# Mutating a minibinder against Coil containing protein

The target was Coil containing protein, with the sequence: MMSNTYPRSRKIDASVDVDVFAEFGAPVQMIQNNGATDANVTFNGGSVGFVVRASETIVMNIPILGVINSDQELVVLA

The starting minibinder had the sequence: SNLPPVLVVIVDVIDARTGKKVKRLIIKLYRDDDDDDDDDGGDDDDVFYGKIPPDISPEEAVSDIVYQLQGALGSDRYRLTVTVR

A model of the two together, with the target as the first chain:
Amino acid sequence: MMSNTYPRSRKIDASVDVDVFAEFGAPVQMIQNNGATDANVTFNGGSVGFVVRASETIVMNIPILGVINSDQELVVLA
Amino acid sequence: SNLPPVLVVIVDVIDARTGKKVKRLIIKLYRDDDDDDDDDGGDDDDVFYGKIPPDISPEEAVSDIVYQLQGALGSDRYRLTVTVR
């Protein structure tokens, strides 16, 4: 019901923990790596890095909240 | 060179209120021991790739992924069913 806000492109700086709710006020729906280097993305301080390849866009059909960290800069839709 | 994954983790995301599956995530895990992973298939929205640090076992990596996903999805709305292959 209350999800009529328009998603926006947001930048996540490399190697900085980003609390999605505190920073964006909305869940992440899409993660994009526009750089030339594969990104290793972790959630909530995890050890296994999820890979977002250079030039890859990952569409999340479910809301992503919590703390994101990536060793490369990302663009997210939130 | 194309190395096979160490494990494939299949995560079904279940809406806890309805019991319906809303998403399947397929996570292929590889050792984090170099940069020569050649996985050009990268446009599949439901397939994800994970790098296992050299100091954790594959079993610990599965637990770590489940922990990360549970925290990322918001704990009370979704239940995860995990299959390892």

All structures and binding changes described here were computed from models of the interface, not measured.

## The binder's helix and the target's G46–V48 loop

Round 1, K51L+D64E, was predicted to bind far worse than the starting design. Binder K51, on the third strand, had made a backbone hydrogen bond with target G49 and rested against V51. Binder D64, on the helix, had fitted against target G46, S47 and V48, hydrogen bonding to the backbone of S47 and V48. The mutant could not be placed reliably on the target. Glutamate's extra carbon may have pushed the acid group out of position, although the two mutations were not separated.

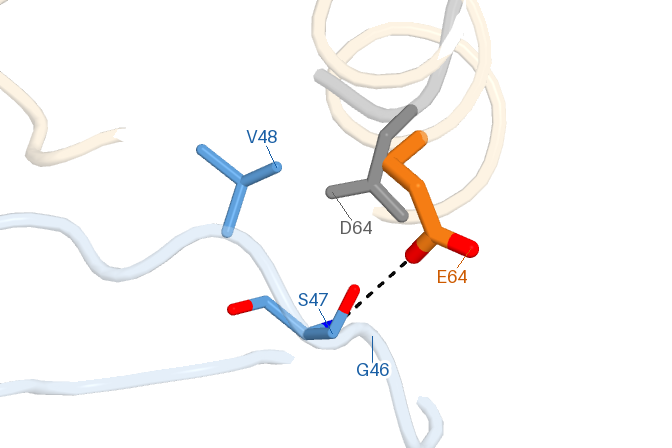
Binder D64E beside target G46, S47 and V48, with the old side chain in gray, the new one in orange and target residues in blue. These views use one predicted model apiece and draw its polar contacts as dashes; the text follows the consensus of the predictions, so the two can differ.

Round 2 made D64Y alone, and it came out far behind the starting design in the prediction. Again there was no trustworthy complex to inspect. A short aspartate is well suited to accepting hydrogen bonds from a loop's backbone, and a bulky tyrosine probably could not take its place against target G46–V48.

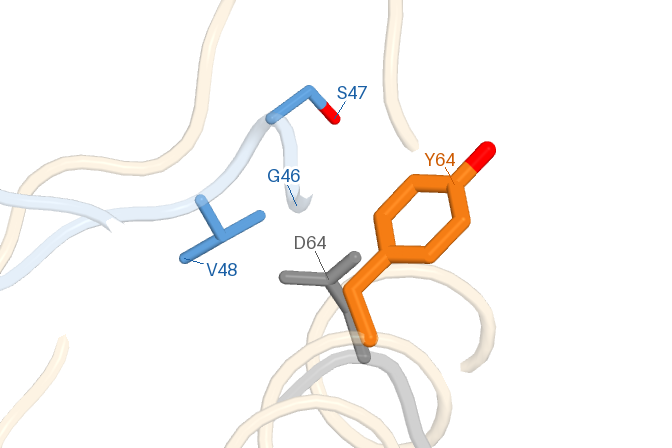
Binder D64Y beside target G46, S47 and V48.

In round 3, F48L+I65V was computed to be favorable and became the best design so far. On the binder's third strand, F48 had touched target I58, whereas L48 met target F50. On the helix, V65 kept the contacts that I65 had made with target V48 and F50. Binder K23 lost contact with target N61. The smaller hydrophobic side chains may have fitted more comfortably around the F50 ring, but neither mutation could be credited alone.

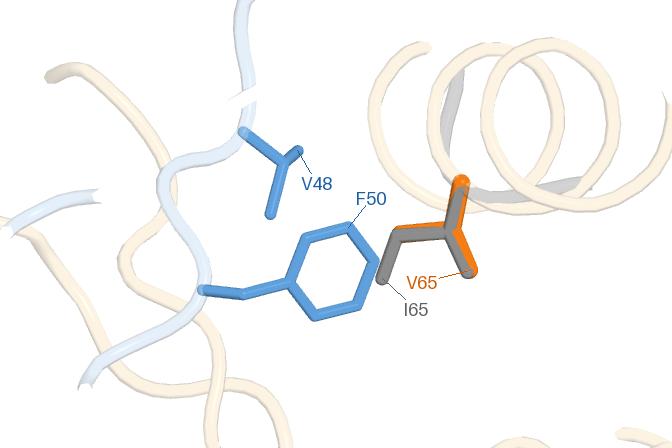
Binder I65V with target V48 and F50.

Round 4, A72I, was predicted to be tolerated, with no real gain, and was not kept. Near the end of the binder's helix, A72 had touched target F43 and I64 and shared a backbone hydrogen bond with L65. Isoleucine preserved all of this and also leaned against L65. An added hydrophobic contact was therefore not enough to improve the prediction.

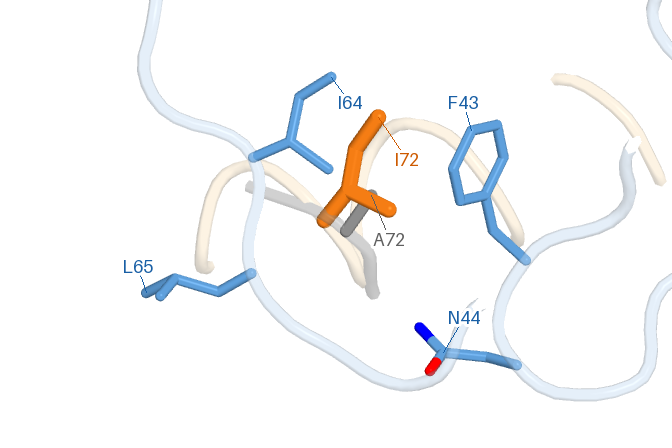
Binder A72I among target F43, N44, I64 and L65.

P53Q+D64N, in round 5, was predicted to be severely damaging. Binder P53, in a loop, had lain against target S47 and V48, and glutamine exchanged that packing for a hydrogen bond to the S47 backbone. Binder N64 kept the aspartate's contacts and added a hydrogen bond to target S47. These contacts did not readily explain so large a drop. Losing the proline's rigidity and packing, or the aspartate's charge, might have been responsible.

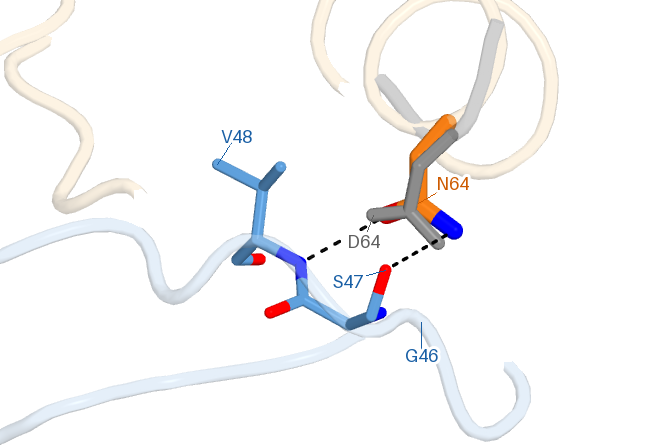
Binder D64N next to target G46, S47 and V48.

## The helix across the target's hydrophobic face

Round 6 introduced L73F, which was predicted to bind better and was carried forward with F48L+I65V. At the end of the binder's helix, L73 had contacted target I62, and phenylalanine reached both M60 and I62. Binder A72 lost its contact with target I64. Because this mutation came alone, the gain belonged to it, plausibly because the broad ring covered more of the hydrophobic patch than leucine had.

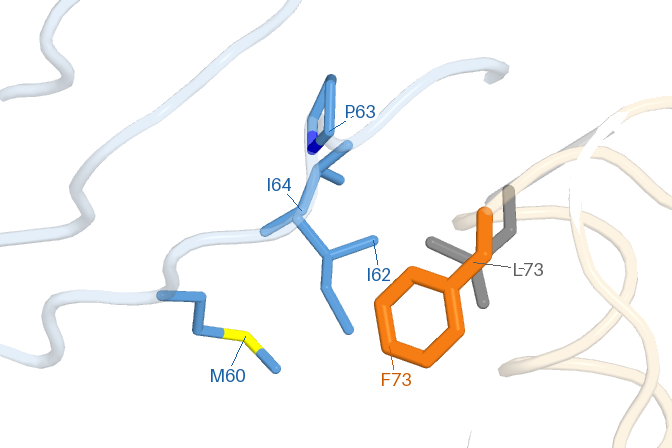
Binder L73F with target M60, I62, P63 and I64.

Round 7, G50L+G71L, was computed to be highly unfavorable relative to the new best design so far. Binder G50, on the third strand, had only grazed target V48, G49 and F50, while G71, on the helix, had brushed target N44 and L65. The mutant gave no dependable binding arrangement. Glycine lets a backbone approach its partner closely, so one or both sites may have had no room for leucine.

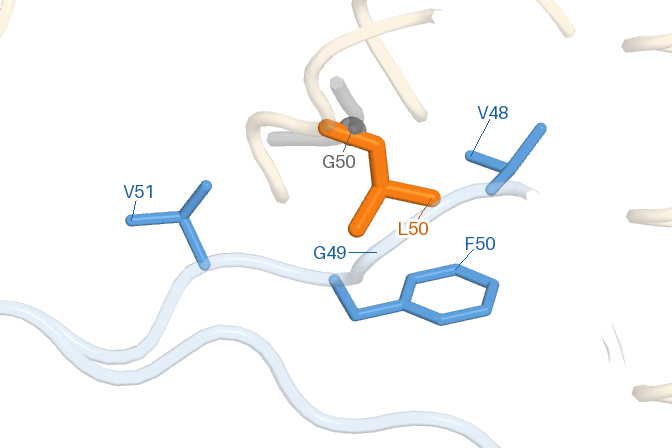
Binder G50L laid onto the earlier design's pose, near target V48, G49, F50 and V51.

In round 8, Q68V+Y78F fell far behind in the prediction. Binder Q68 had reached from the helix to target T42, F43, G46 and F50, hydrogen bonding to the backbone of F43 and V48. Binder Y78, on the fourth strand, had rested on target I62. The new complex was too uncertain to interpret, but valine has neither glutamine's length nor its amide group, which made Q68V the likelier cause.

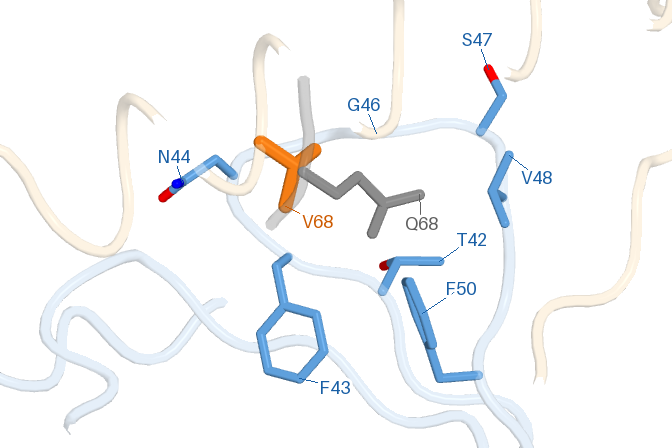
Binder Q68V surrounded by target residues including T42, F43, G46, V48 and F50.

Round 9, Q68D+Y78F, was also predicted to bind far worse. Binder D68 retained packing only with target F43, and although it made a backbone hydrogen bond to N44, the glutamine's bonds to F43 and V48 were gone. Binder F78 touched target I62 and P63. Elsewhere, binder Y67 lost its hydrogen bond to target N44 and binder K51 left target V51, while binder I27 gained contact with target F50. Aspartate was probably too short for this site, and its side chain cannot donate a hydrogen bond as glutamine's can.

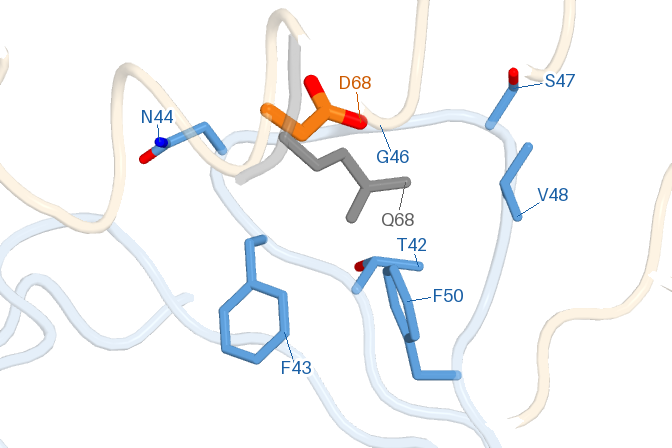
Binder Q68D amid target residues including F43, N44, V48 and F50.

## The strand pairing and the surroundings of target F50

Round 10, D35P+G50A, came out level in the prediction and was not adopted. Binder D35, in an aspartate-rich loop, had made only marginal contact with target V51, and proline made no lasting contact. Binder A50 settled against target F50, which glycine had merely skimmed. There seemed to be room for a methyl group at position 50, without evident benefit.

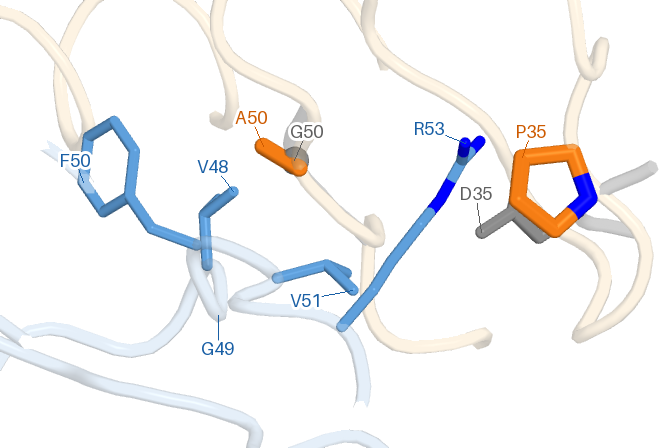
Binder G50A and D35P with target V48, G49, F50, V51 and R53.

Y49S+Y78F was computed to be neutral in round 11, leaving the best design so far unchanged. Binder S49 kept the third strand's backbone hydrogen bond with target V51 and also sat against that residue, while binder F78 stayed on target I62. Target F50 gained contact with binder I27 and lost it with L48, and binder D37 formed a salt bridge with target R53. Strand pairing uses backbone atoms, which may explain why the ring at position 49 was dispensable. The tolerance of Y78F here also pointed to the Q68 mutations as the main trouble in rounds 8 and 9.

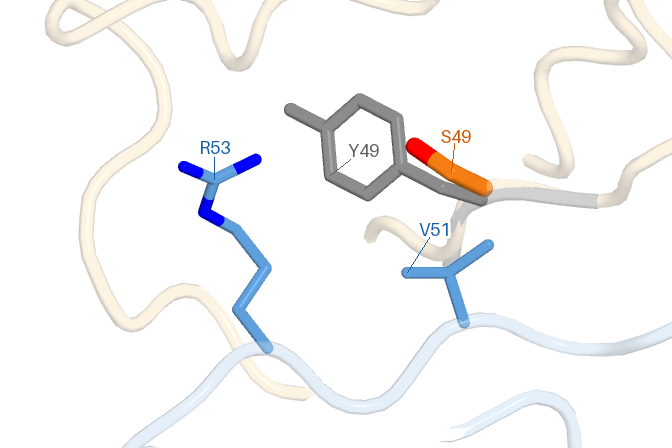
Binder Y49S near target V51 and R53.

Round 12, I27F+K51T, was predicted to bind worse. On the binder's second strand, F27 made fuller contact with target F50 than isoleucine had. Binder T51 kept the backbone bond with target G49 and gained a hydrogen bond to N40, but gave up the lysine's contact with V51. Binder L48 also came off target F50, and binder P53 off target V48. The new ring may have displaced useful packing, or threonine may have been a poor substitute for lysine's long chain.

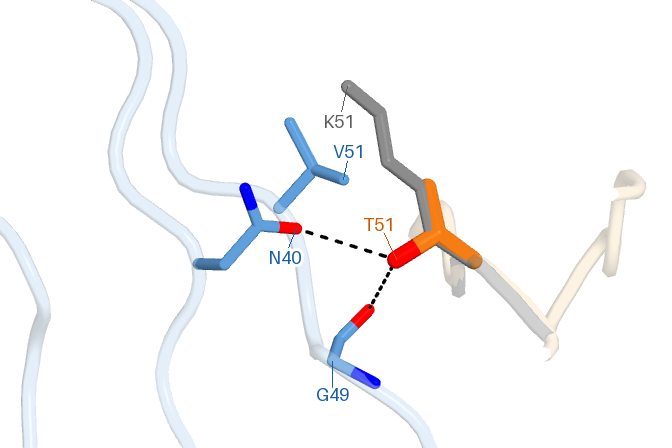
Binder K51T with target N40, G49 and V51.

In round 13, L29Y+L69N was computed to be strongly unfavorable. Binder L29, on the second strand, had been at the fringe of target V48, and L69, on the helix, had pressed against target F50. No reliable complex emerged. Placing a polar asparagine beside that ring would plausibly be costly, though the larger tyrosine could also have disturbed the binder's own packing.

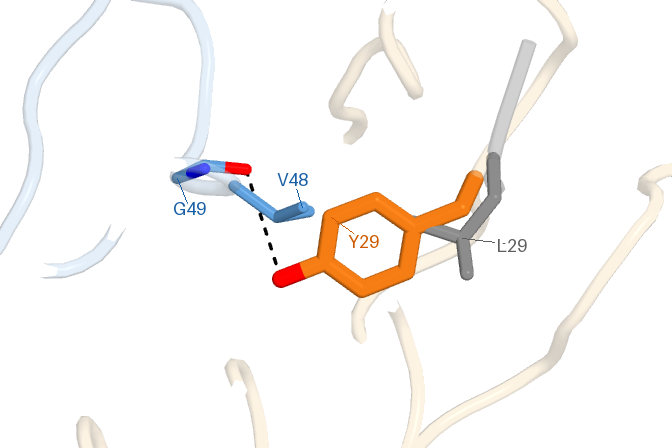
Binder L29Y near target V48 and G49.

Round 14, A61Q+L69Y, likewise came out far behind in the prediction. Both positions lay on the binder's helix, where A61 had lightly touched target V48 and L69 had met target F50. The mutant's placement was too doubtful to supply new contacts. Each replacement was larger and more polar than the original, so crowding or burial of a polar group was a reasonable guess.

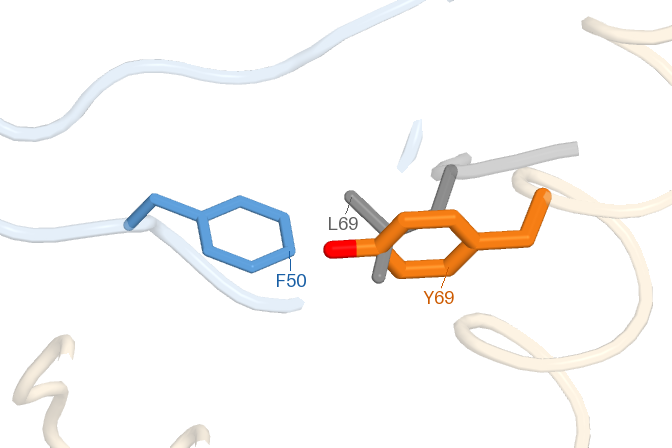
Binder L69Y laid onto the earlier design's pose, beside target F50.

## The aspartate-rich loop, the rim and the helix

Round 15, D36L+D46M, was predicted to be advantageous, and both mutations joined the best design so far. Neither aspartate had held a steady contact with the target. In the binder's loop, L36 now lay against target V51 and R53, and on the third strand, M46 reached target M60. Binder D37 gained a backbone hydrogen bond to target R53, while binder K51 lost contact with target V51. Replacing unengaged charges with hydrophobic side chains probably widened the buried surface, though each mutation's share was unknown.

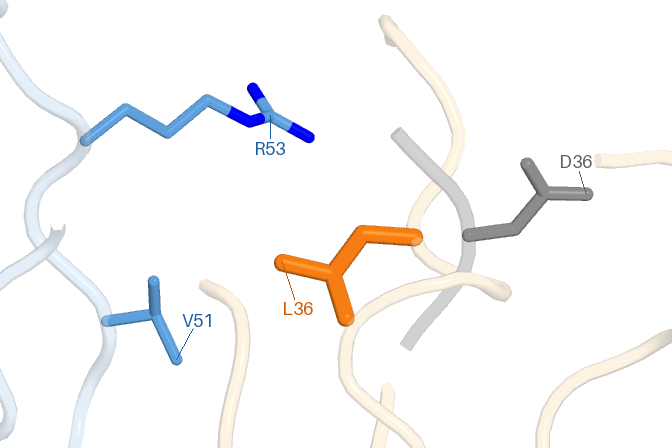
Binder D36L with target V51 and R53.

K20R+D45V, in round 16, made essentially no difference to predicted binding and was left out. Binder position 20, in a loop, and position 45, on the third strand, had no persistent target contact before or after. Trading an aspartate for a hydrophobic residue apparently offered little when the new side chain did not meet the target.

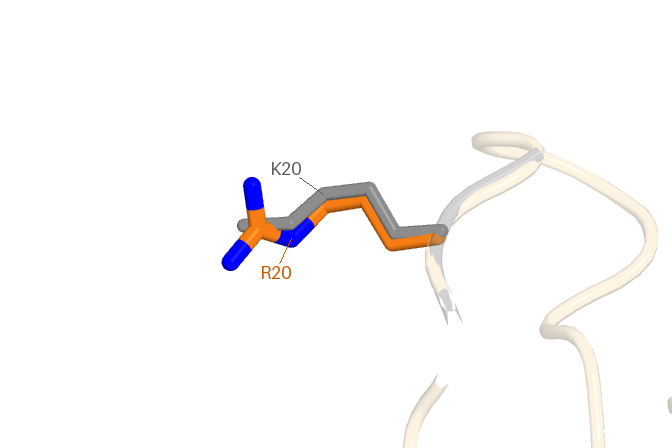
Binder K20R, with no target residue close enough to be drawn.

Round 17, Q68M+L69W, was predicted to be very damaging. On the binder's helix, M68 covered the same target residues as glutamine, plus G49, but lacked the hydrogen bonds to the F43 and V48 backbone. Binder W69 spread beyond target F50 to F43 and M60. Binder A72 gained a backbone bond with target G66, and binder F73 reached target I64. However, binder K51 lost its strand pairing with target G49, and binder V13 and L36 parted from target I62 and R53, respectively. The added bulk may have shifted the binder, and the extra packing apparently did not repay the lost hydrogen bonds.

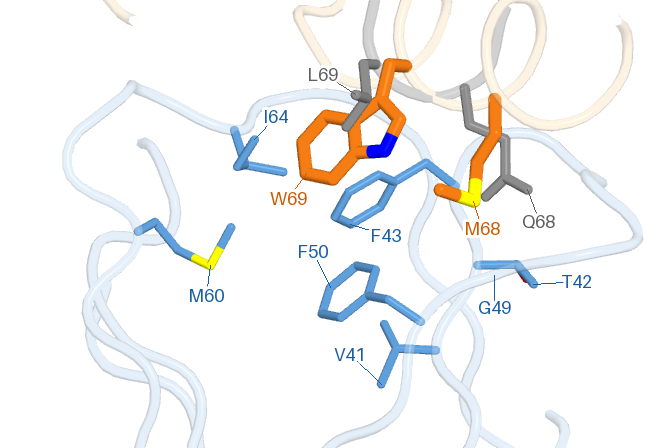
Binder Q68M+L69W among target residues including T42, F43, G49, F50 and M60.

In round 18, D38P+A72I came out behind in the prediction. Binder loop position 38 only skimmed target R53 with either residue. Binder I72 kept alanine's contacts with target F43 and L65 and added I64, and binder I27 gained contact with target F50. Against this, binder L36, Q68 and L69 lost their packing with target R53, T42 and F50, respectively. The proline may have altered the loop, or the isoleucine may have nudged the helix.

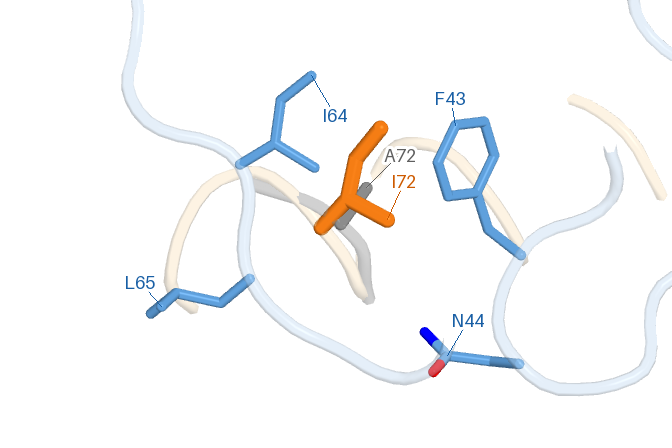
Binder A72I beside target F43, N44, I64 and L65.

Round 19, D39P+A72I, was computed to be unfavorable as well. Binder D39 had formed a salt bridge with target R53 in the starting design, but by now it had no stable contact, and neither did proline. Binder I72 again added target I64, and binder L48 and K51 gained contacts with target I58 and V51, respectively. Once more, binder Q68 lost target T42 and binder L69 lost target F50. The repeated losses suggested that A72I, neutral in round 4, unsettled the helix once later mutations such as the neighboring L73F were present, although the prolines could not be ruled out.

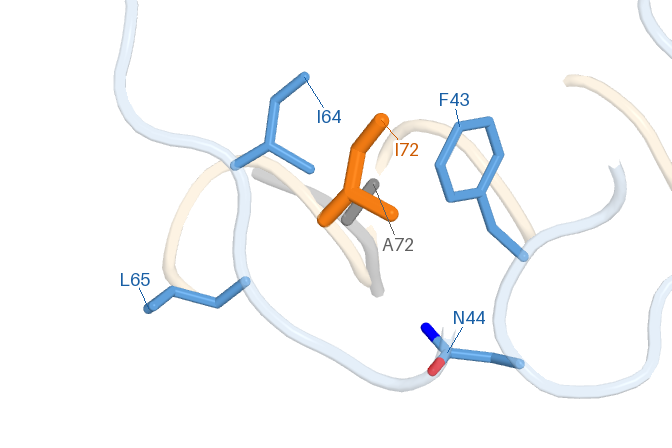
Binder A72I with target F43, N44, I64 and L65 around it.

## The whole interface

The best design overall came from round 15 and carried D36L+D46M+F48L+I65V+L73F. It was predicted to bind far better than the starting design, and its interface was modelled with confidence.

Its sequence was: SNLPPVLVVIVDVIDARTGKKVKRLIIKLYRDDDDLDDDDGGDDDMVLYGKIPPDISPEEAVSDVVYQLQGAFGSDRYRLTVTVR

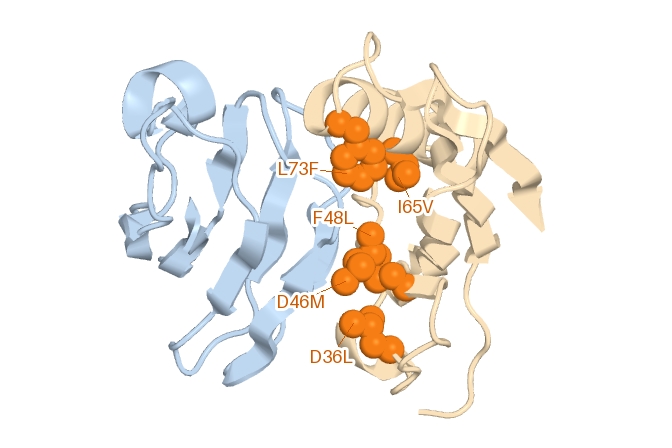
The final complex, with the target in pale blue, the binder in pale orange and side chains that differ from the start as orange spheres.

The predictions favored a binder that hydrogen bonded to the target's backbone. On the helix, this meant a short aspartate at 64 for target S47 and V48, and a glutamine at 68 for target F43 and V48. Every variant that changed either was predicted to bind far worse, though only D64Y was tried alone. Binder Y67 and A72 added bonds to target N44 and L65, while the backbone at binder positions 49 and 51 paired with target V51 and G49.

Around these bonds, the predictions favored hydrophobic side chains sized to their sites. Modest aliphatic residues at binder positions 48, 65 and 69 surrounded target F50, and phenylalanine at 73 covered target M60 and I62. Leucine at 36 and methionine at 46, introduced together, added cover over target V51, R53 and M60.

The predictions argued against lengthening position 64 or removing the amide at 68, and gave no reward for changes out of the target's reach. On the less certain evidence of paired mutations, they also disfavored polar or large aromatic residues at 69, leucines in place of G50 and G71, the loss of P53, and isoleucine at 72 beside F73.